Designing a nanobody against an HTH cro/C1-type domain-containing protein

The target was an HTH cro/C1-type domain-containing protein from Alphaproteobacteria.

Target sequence: MSEAMIIDPERLVLVRKTRKIGRPKLAKLTGLSERAIARLEGALNAKGDVPLATVHRIAIALQVRPELLTGQLPFTMAALLPTEVPDCCSCGTCTAH

Starting nanobody, numbered sequentially along the chain: QVQLVETGGGLVQAGGSLRLSCAASGNISSLVFMGWFRQAPGKQRELVAAILDKDTTFYADSVKGRFTISRDNTKGSVYLQMNSLKPEDTAVYYCAAFTISPYGSPNNYWGRGTQVTVSS

A model of the two together, with the target as the first chain:
Amino acid sequence: MSEAMIIDPERLVLVRKTRKIGRPKLAKLTGLSERAIARLEGALNAKGDVPLATVHRIAIALQVRPELLTGQLPFTMAALLPTEVPDCCSCGTCTAH
Amino acid sequence: QVQLVETGGGLVQAGGSLRLSCAASGNISSLVFMGWFRQAPGKQRELVAAILDKDTTFYADSVKGRFTISRDNTKGSVYLQMNSLKPEDTAVYYCAAFTISPYGSPNNYWGRGTQVTVSS
Repeated sequence: MSEAMIIDPERLVLVRKTRKIGRPKLAKLTGLSERAIARLEGALNAKGDVPLATVHRIAIALQVRPELLTGQLPFTMAALLPTEVPDCCSCGTCTAH
Repeated sequence: QVQLVETGGGLVQAGGSLRLSCAASGNISSLVFMGWFRQAPGKQRELVAAILDKDTTFYADSVKGRFTISRDNTKGSVYLQMNSLKPEDTAVYYCAAFTISPYGSPNNYWGRGTQVTVSS
């Protein structure tokens, strides 16, 4: 499955810097090169499709929904702040009281 | 703790300008993000502009080229210069700030908001 998506470069930069992580660390977390991260953030006016799986890895690393990065969600404070981890403990319906 | 106080809102004719100020006080040395959100009636509170440092800013598409965000890092104050205002910019504008560390929980702070009304 190779659905391709376009990441909004300004949203990516804002979210990454809000997490206080540099491009090297994001590259390590996502398996992308630092140059690939720079290009996704708008270096050299590069805009390109990336596989949905790549968007998902970036979204996990930054703790946001993939749709925020692609521009399909409104940019609210809740969307910007680290969200529930997608694993069992953070499925959005955890029964912790 | 951080306290945020907005000033500078008001009524202005379309095409006019306003400058919003957000004074931050308290433990401001750890602020990561400062920015402005707005909420029009019946809409979600959405990001308008943000600044993390002098070379990292964000603007919503609807305000690009008209609004400019700036920050005085020594005071922790944030400003939003709003030019070429349109009736659709009418909203309550909230200053927001938060701290995030790699090891800690995020804390988020909001001002009480300031009304901006743009008449046609």

Every structure, and every gain, loss or tie in binding, was a computed estimate rather than a measurement.

Design 1. Ala50→Met in CDR2 was combined with Phe98→Met in CDR3. Versus the starting design, the first baseline, this variant was probably the weaker binder. Ala50 had only grazed the target's Leu14, while Phe98 had rested against its Thr18 and Leu81. The variant had no reliable predicted pose, so neither methionine could be singled out. Both changes were dropped.

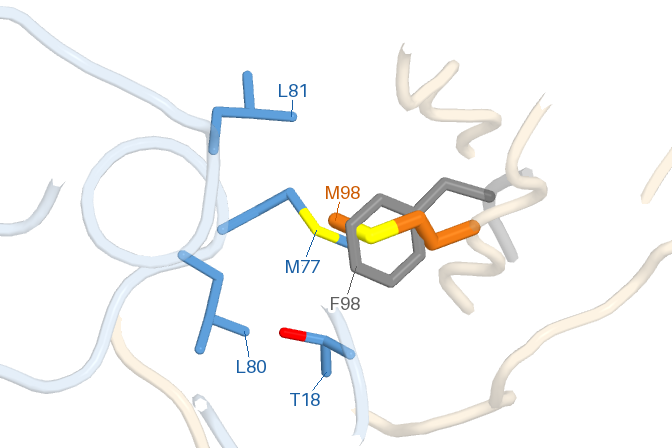
Phe98→Met near the target's Thr18, Met77, Leu80 and Leu81, with the old side chain gray, the new one orange and target residues blue. Here and below, any dashes link polar atoms that lie close in one sampled model; some don't hold up in repeat predictions, and the text doesn't count them.

Design 2. With Phe33→Leu in CDR1 and Leu52→Ser in CDR2, predicted recognition of the target was poorer. Phe33 had lain against the target's Leu14 and Leu80, and Leu52 against its Leu14 and Lys17. Shrinking both side chains may have uncovered Leu14, but the variant could not be placed with confidence. The baseline stayed.

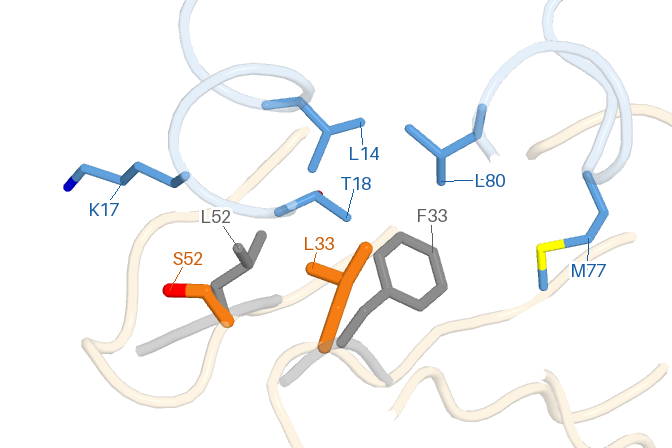
Phe33→Leu and Leu52→Ser, laid onto the earlier pose, near the target's Leu14, Lys17 and Leu80.

Design 3. For Val32→Leu in CDR1 with Asp53→Ser in CDR2, the computed affinity declined. Val32 had contacted the target's Thr18 and Lys20, and Asp53 had just brushed its Lys17. The pair added bulk at one position and removed a negative charge at the other, but with the new pose uncertain, the cause remained open. Neither change was kept.

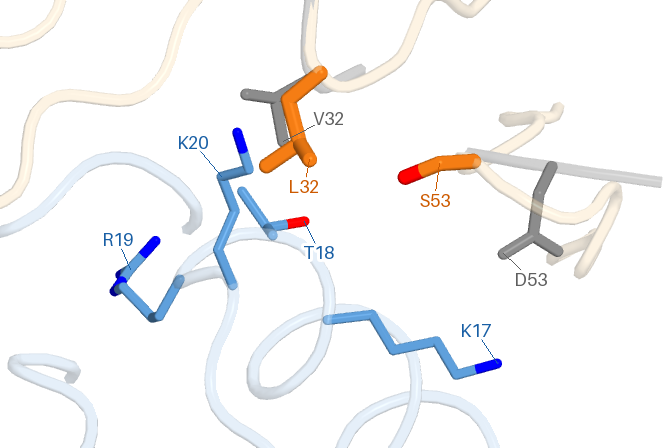
Val32→Leu and Asp53→Ser, laid onto the earlier pose, near the target's Lys17, Thr18 and Lys20.

Design 4. For Phe58→Val in CDR2, the modelled strength of binding shrank. The phenylalanine ring had spanned the target's helical Glu10, Arg11 and Leu14 and its loop residue Phe75. No dependable pose emerged, but valine was presumably too short to cover that patch. Phe58 was retained.

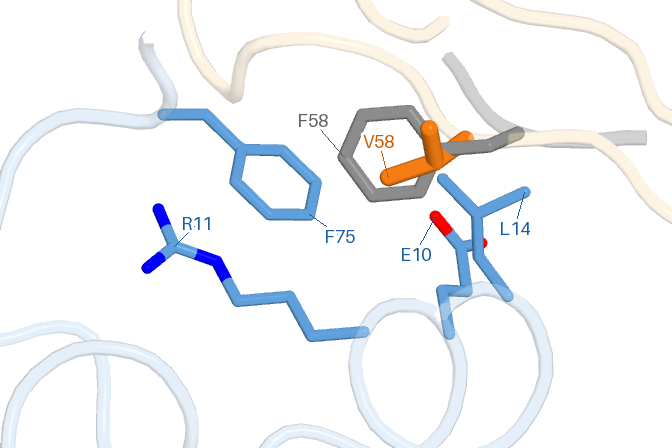
Phe58→Val beside the target's Glu10, Arg11, Leu14 and Phe75.

Design 5. The Asn108→Pro variant, altered in CDR3, was predicted to be a far better binder than the baseline. Asparagine had scarcely reached the target's Met77 and Leu81, whereas proline packed against both. The binder's Phe98 also gained contact with Met77, and its Pro106 with Leu81, although Val32 left the target's Thr18. Proline's nonpolar ring probably suited this hydrophobic patch, and its restricted backbone may have steadied the loop. This design became the baseline.

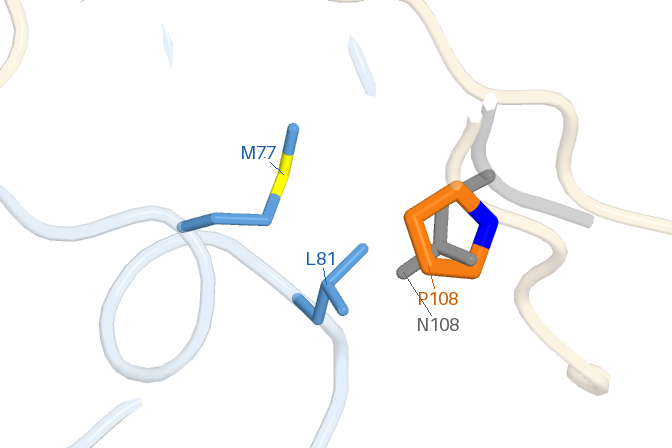
Asn108→Pro beside the target's Met77 and Leu81.

Design 6. Versus that baseline, the CDR3 variant Pro106→Arg was probably the weaker binder. Proline had touched the target's Leu81 and Pro82, and arginine kept only Pro82. Besides giving up a hydrophobic contact, the change may have brought an unfavorable positive charge toward the target's Arg19. It was discarded.

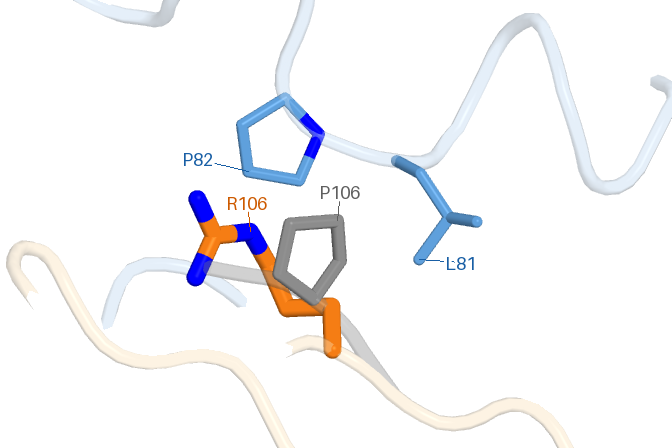
Pro106→Arg beside the target's Leu81 and Pro82.

Design 7. With Phe98→Ile in CDR3, predicted recognition was better. Isoleucine kept the ring's contacts with the target's Thr18, Met77 and Leu80 but lost Leu81. Elsewhere, the binder's Asp53 formed a salt bridge with the target's Lys17, Val32 regained Thr18, Ile100 traded Pro82 for Lys20, and Pro106 left Leu81. A more compact hydrophobic side chain may have let the neighboring loops settle more favorably. Ile98 joined Pro108 in the baseline.

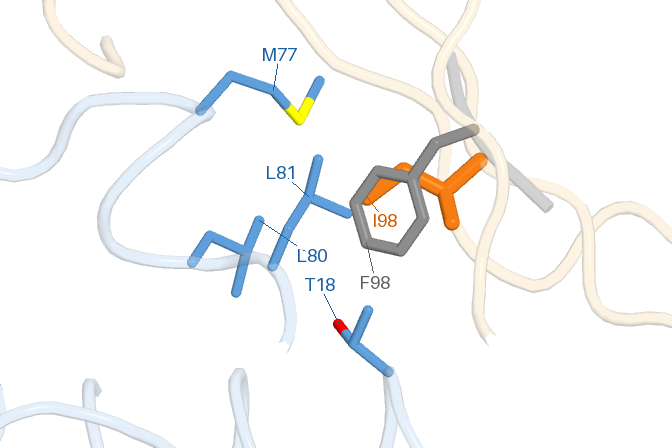
Phe98→Ile among the target's Thr18, Met77, Leu80 and Leu81.

Design 8. For Pro108→Gly in CDR3, the computed affinity declined steeply. Glycine made only glancing contact with the target's Met77 and Leu81, where proline had packed, and a new contact from the binder's Ile98 to Leu81 did not compensate. Like asparagine earlier, glycine offered neither a nonpolar ring nor a constrained backbone, which probably explained proline's advantage. Pro108 stayed.

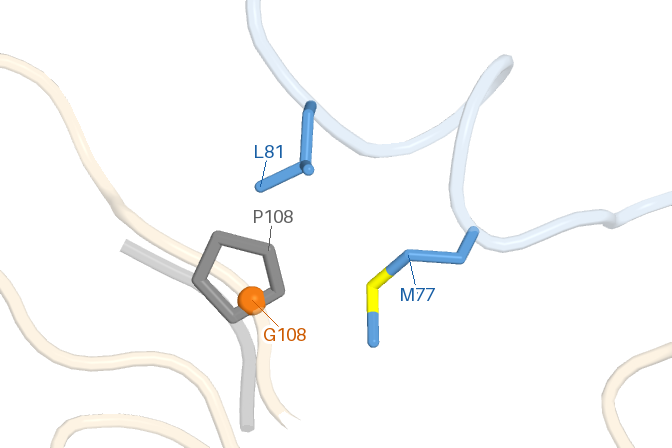
Pro108→Gly beside the target's Met77 and Leu81.

Design 9. For Ala50→Val in CDR2 with Ser105→Gln in CDR3, the modelled strength of binding shrank sharply. Valine pressed on the target's Leu14, which alanine had only grazed, while neither residue at 105 made lasting contact. However, the binder's Asp53 lost its salt bridge to the target's Lys17, Thr56 stopped packing on that lysine, and Val32 left Thr18. Extra bulk at 50 might have displaced these neighbors, though an effect of Gln105 could not be excluded. Both changes were dropped.

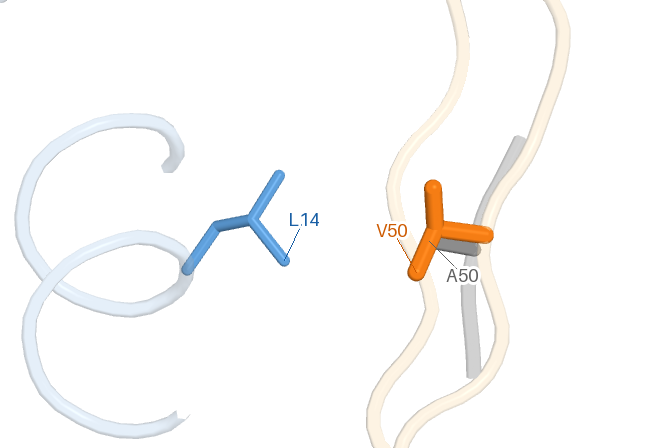
Ala50→Val beside the target's Leu14.

Design 10. The variant carrying Phe58→Trp in CDR2 and Ile98→Asn in CDR3 was predicted to be a far worse binder than the baseline. Tryptophan held the target's Glu10, Leu14 and Phe75 but lost Arg11. Asparagine gave up isoleucine's packing on the target's Thr18, Met77 and Leu80 and merely skimmed Thr18 and Leu81, while the binder's Ile100 lost contact with Arg19. An oversized ring, a polar amide in a hydrophobic site, or both could have been responsible. The baseline stood.

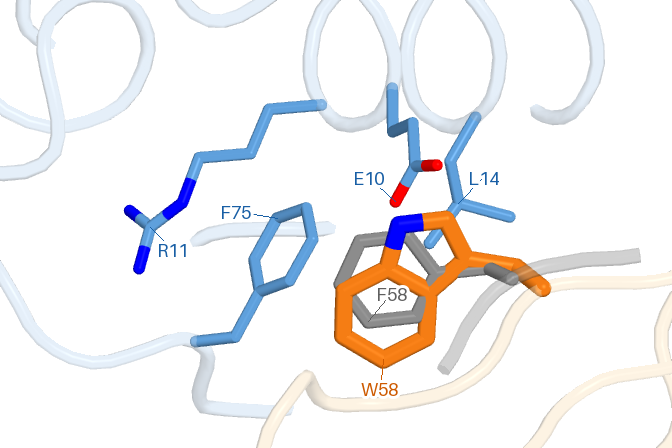
Phe58→Trp beside the target's Glu10, Arg11, Leu14 and Phe75.

Design 11. Versus the baseline, the CDR2 variant Asp53→Asn was probably the weaker binder. Aspartate had formed a salt bridge with the target's Lys17, whereas the similarly sized, neutral asparagine made no stable contact. Nearby packing also shifted, with the binder's Phe33 moving from the target's Leu14 to Thr18 and Ala50 settling against Leu14. The lost charge was the likeliest cause, and Asp53 was kept.

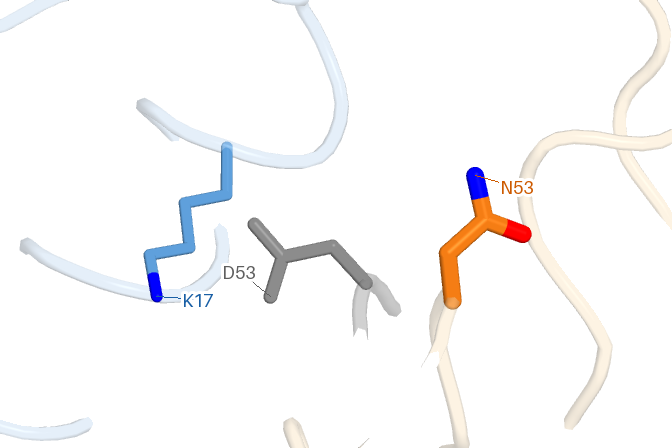
Asp53→Asn near the target's Lys17.

Design 12. With Phe58→Tyr in CDR2 and Pro106→Glu in CDR3, predicted recognition was better. Tyrosine preserved the ring's contacts with the target's Glu10, Arg11, Leu14 and Phe75. Glutamate still touched the target's Pro82 and added packing and a salt bridge with Arg19. The gain came even though the binder's Asp53 lost its bridge to Lys17, and Val32 and Ile98 both left Thr18. The new charge pair was a plausible contributor, but neither change was made alone. Both entered the baseline.

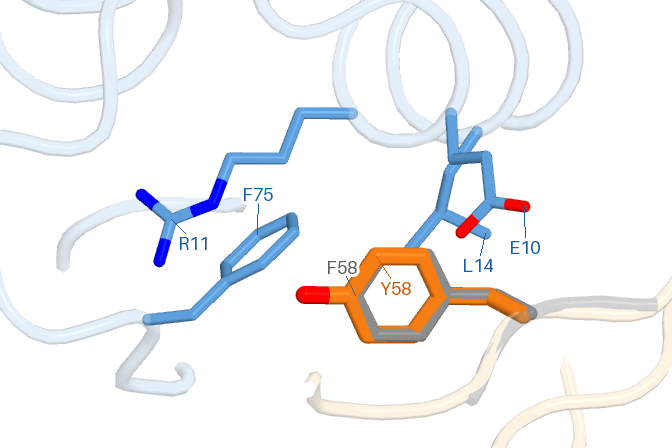
Phe58→Tyr beside the target's Glu10, Arg11, Leu14 and Phe75.

Design 13. For Glu106→Lys in CDR3, the computed affinity declined greatly. Lysine still lay against the target's Arg19 but could not form the salt bridge, and it exchanged Pro82 for Leu81. The binder's framework residues Gln44 and Glu46 also lost the target's Thr76 and Pro74, respectively. Together with the earlier arginine, this suggested that Arg19 favored a negative partner at 106 and repelled a positive one. Glu106 stayed.

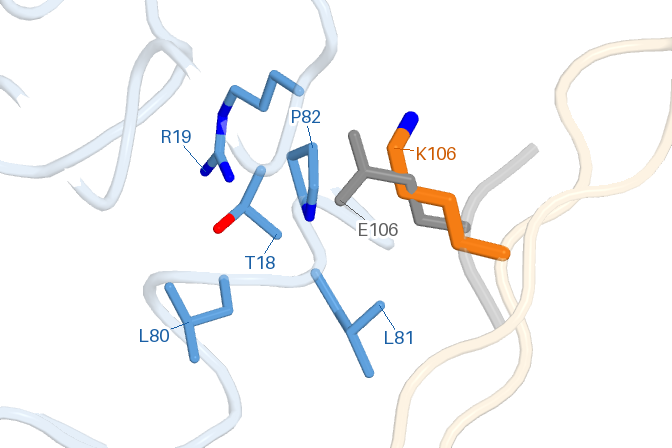
Glu106→Lys near the target's Arg19, Leu81 and Pro82.

Design 14. For Phe33→His in CDR1, the modelled strength of binding shrank drastically. Phenylalanine had bridged the target's Leu14 and Leu80, and the variant yielded no trustworthy pose. Histidine's smaller, polar ring was presumably a poor match for these leucines. The change was discarded.

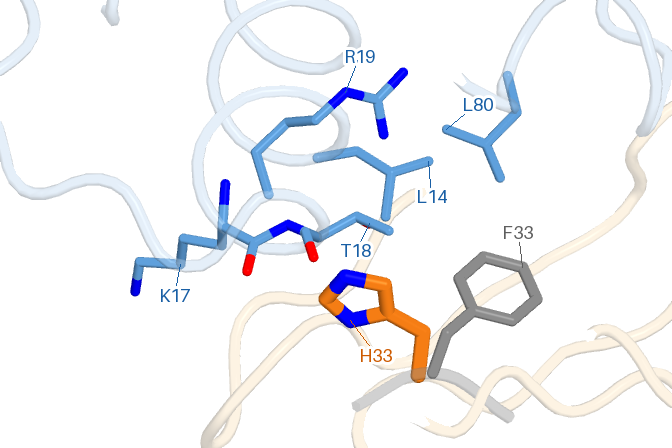
Phe33→His, laid onto the earlier pose, near the target's Leu14 and Leu80.

Design 15. The CDR2 variant Leu52→Phe was predicted to be about as good a binder as the baseline. Phenylalanine packed against the target's Leu14 and Lys17, as leucine had. The binder's Val32 regained the target's Thr18, while Thr56 lost its hydrogen bond to Lys17. The site seemed to accept a larger hydrophobic group without rewarding it, and Leu52 was retained.

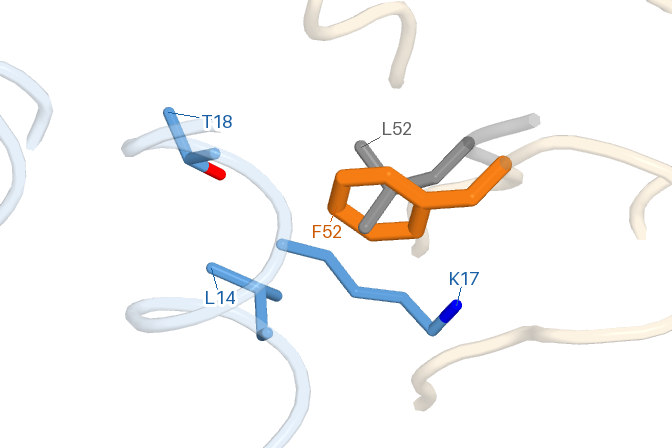
Leu52→Phe beside the target's Leu14, Lys17 and Thr18.

Design 16. Versus the baseline, the CDR2 variant Leu52→Ile was probably about an equally good binder. Isoleucine kept the target's Leu14 and Lys17 and also reached Thr18, and the binder's Asp53 recovered its salt bridge with Lys17. The contacts did not explain why these additions brought no clear gain. The baseline was unchanged.

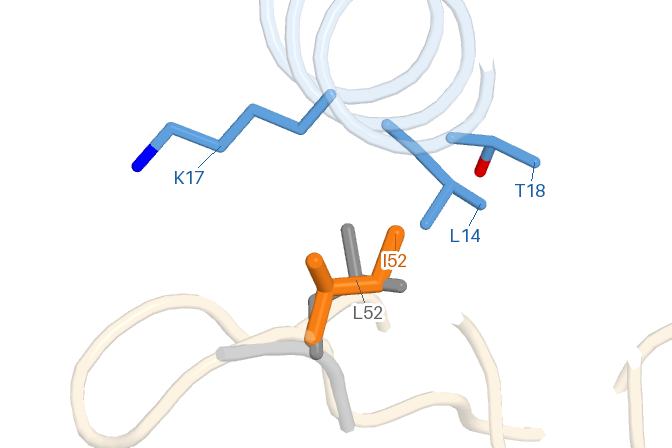
Leu52→Ile beside the target's Leu14, Lys17 and Thr18.

The best overall was design 12, carrying Phe58→Tyr, Phe98→Ile, Pro106→Glu and Asn108→Pro. It had a confidently modelled interface and was predicted to bind far better than the starting nanobody.

Final sequence: QVQLVETGGGLVQAGGSLRLSCAASGNISSLVFMGWFRQAPGKQRELVAAILDKDTTYYADSVKGRFTISRDNTKGSVYLQMNSLKPEDTAVYYCAAITISPYGSENPYWGRGTQVTVSS

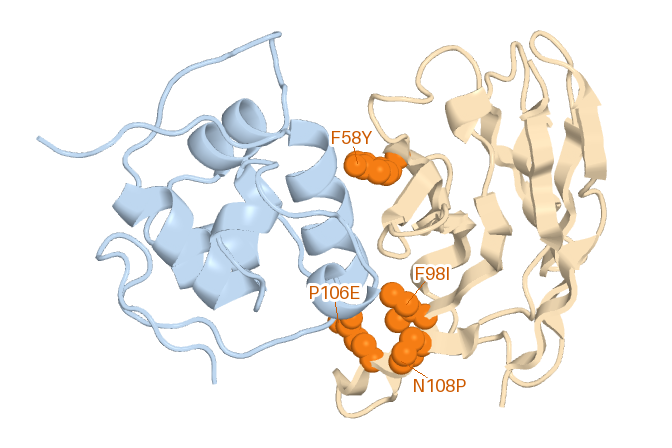
The whole final complex, with the target pale blue, the binder pale orange and the side chains that differ from the start as orange spheres.

The predictions favored hydrophobic cover for the target's Leu14, Met77, Leu80 and Leu81. On the binder, that meant phenylalanine at 33, a compact isoleucine at 98 and a rigid proline at 108. Position 58 suited phenylalanine or tyrosine, and 52 accepted leucine, isoleucine or phenylalanine. Acidic residues were favored near the target's basic ones: Glu106 at Arg19, and Asp53 near Lys17, although the latter's salt bridge came and went.

The binder's framework supplied further contacts that were never varied. Leu47 made a backbone hydrogen bond with the target's Phe75, Lys64 paired with its Glu10, and Phe37 and Trp110 packed against its Met77.

The predictions argued against a positive charge at binder position 106, glycine or asparagine at 108, histidine at 33, valine at 58 and asparagine at 53. Larger residues at 32 or 50, leucine at 33, serine at 52 or 53, tryptophan at 58, methionine or asparagine at 98 and glutamine at 105 fared poorly only as members of pairs, so the case for avoiding each was less certain.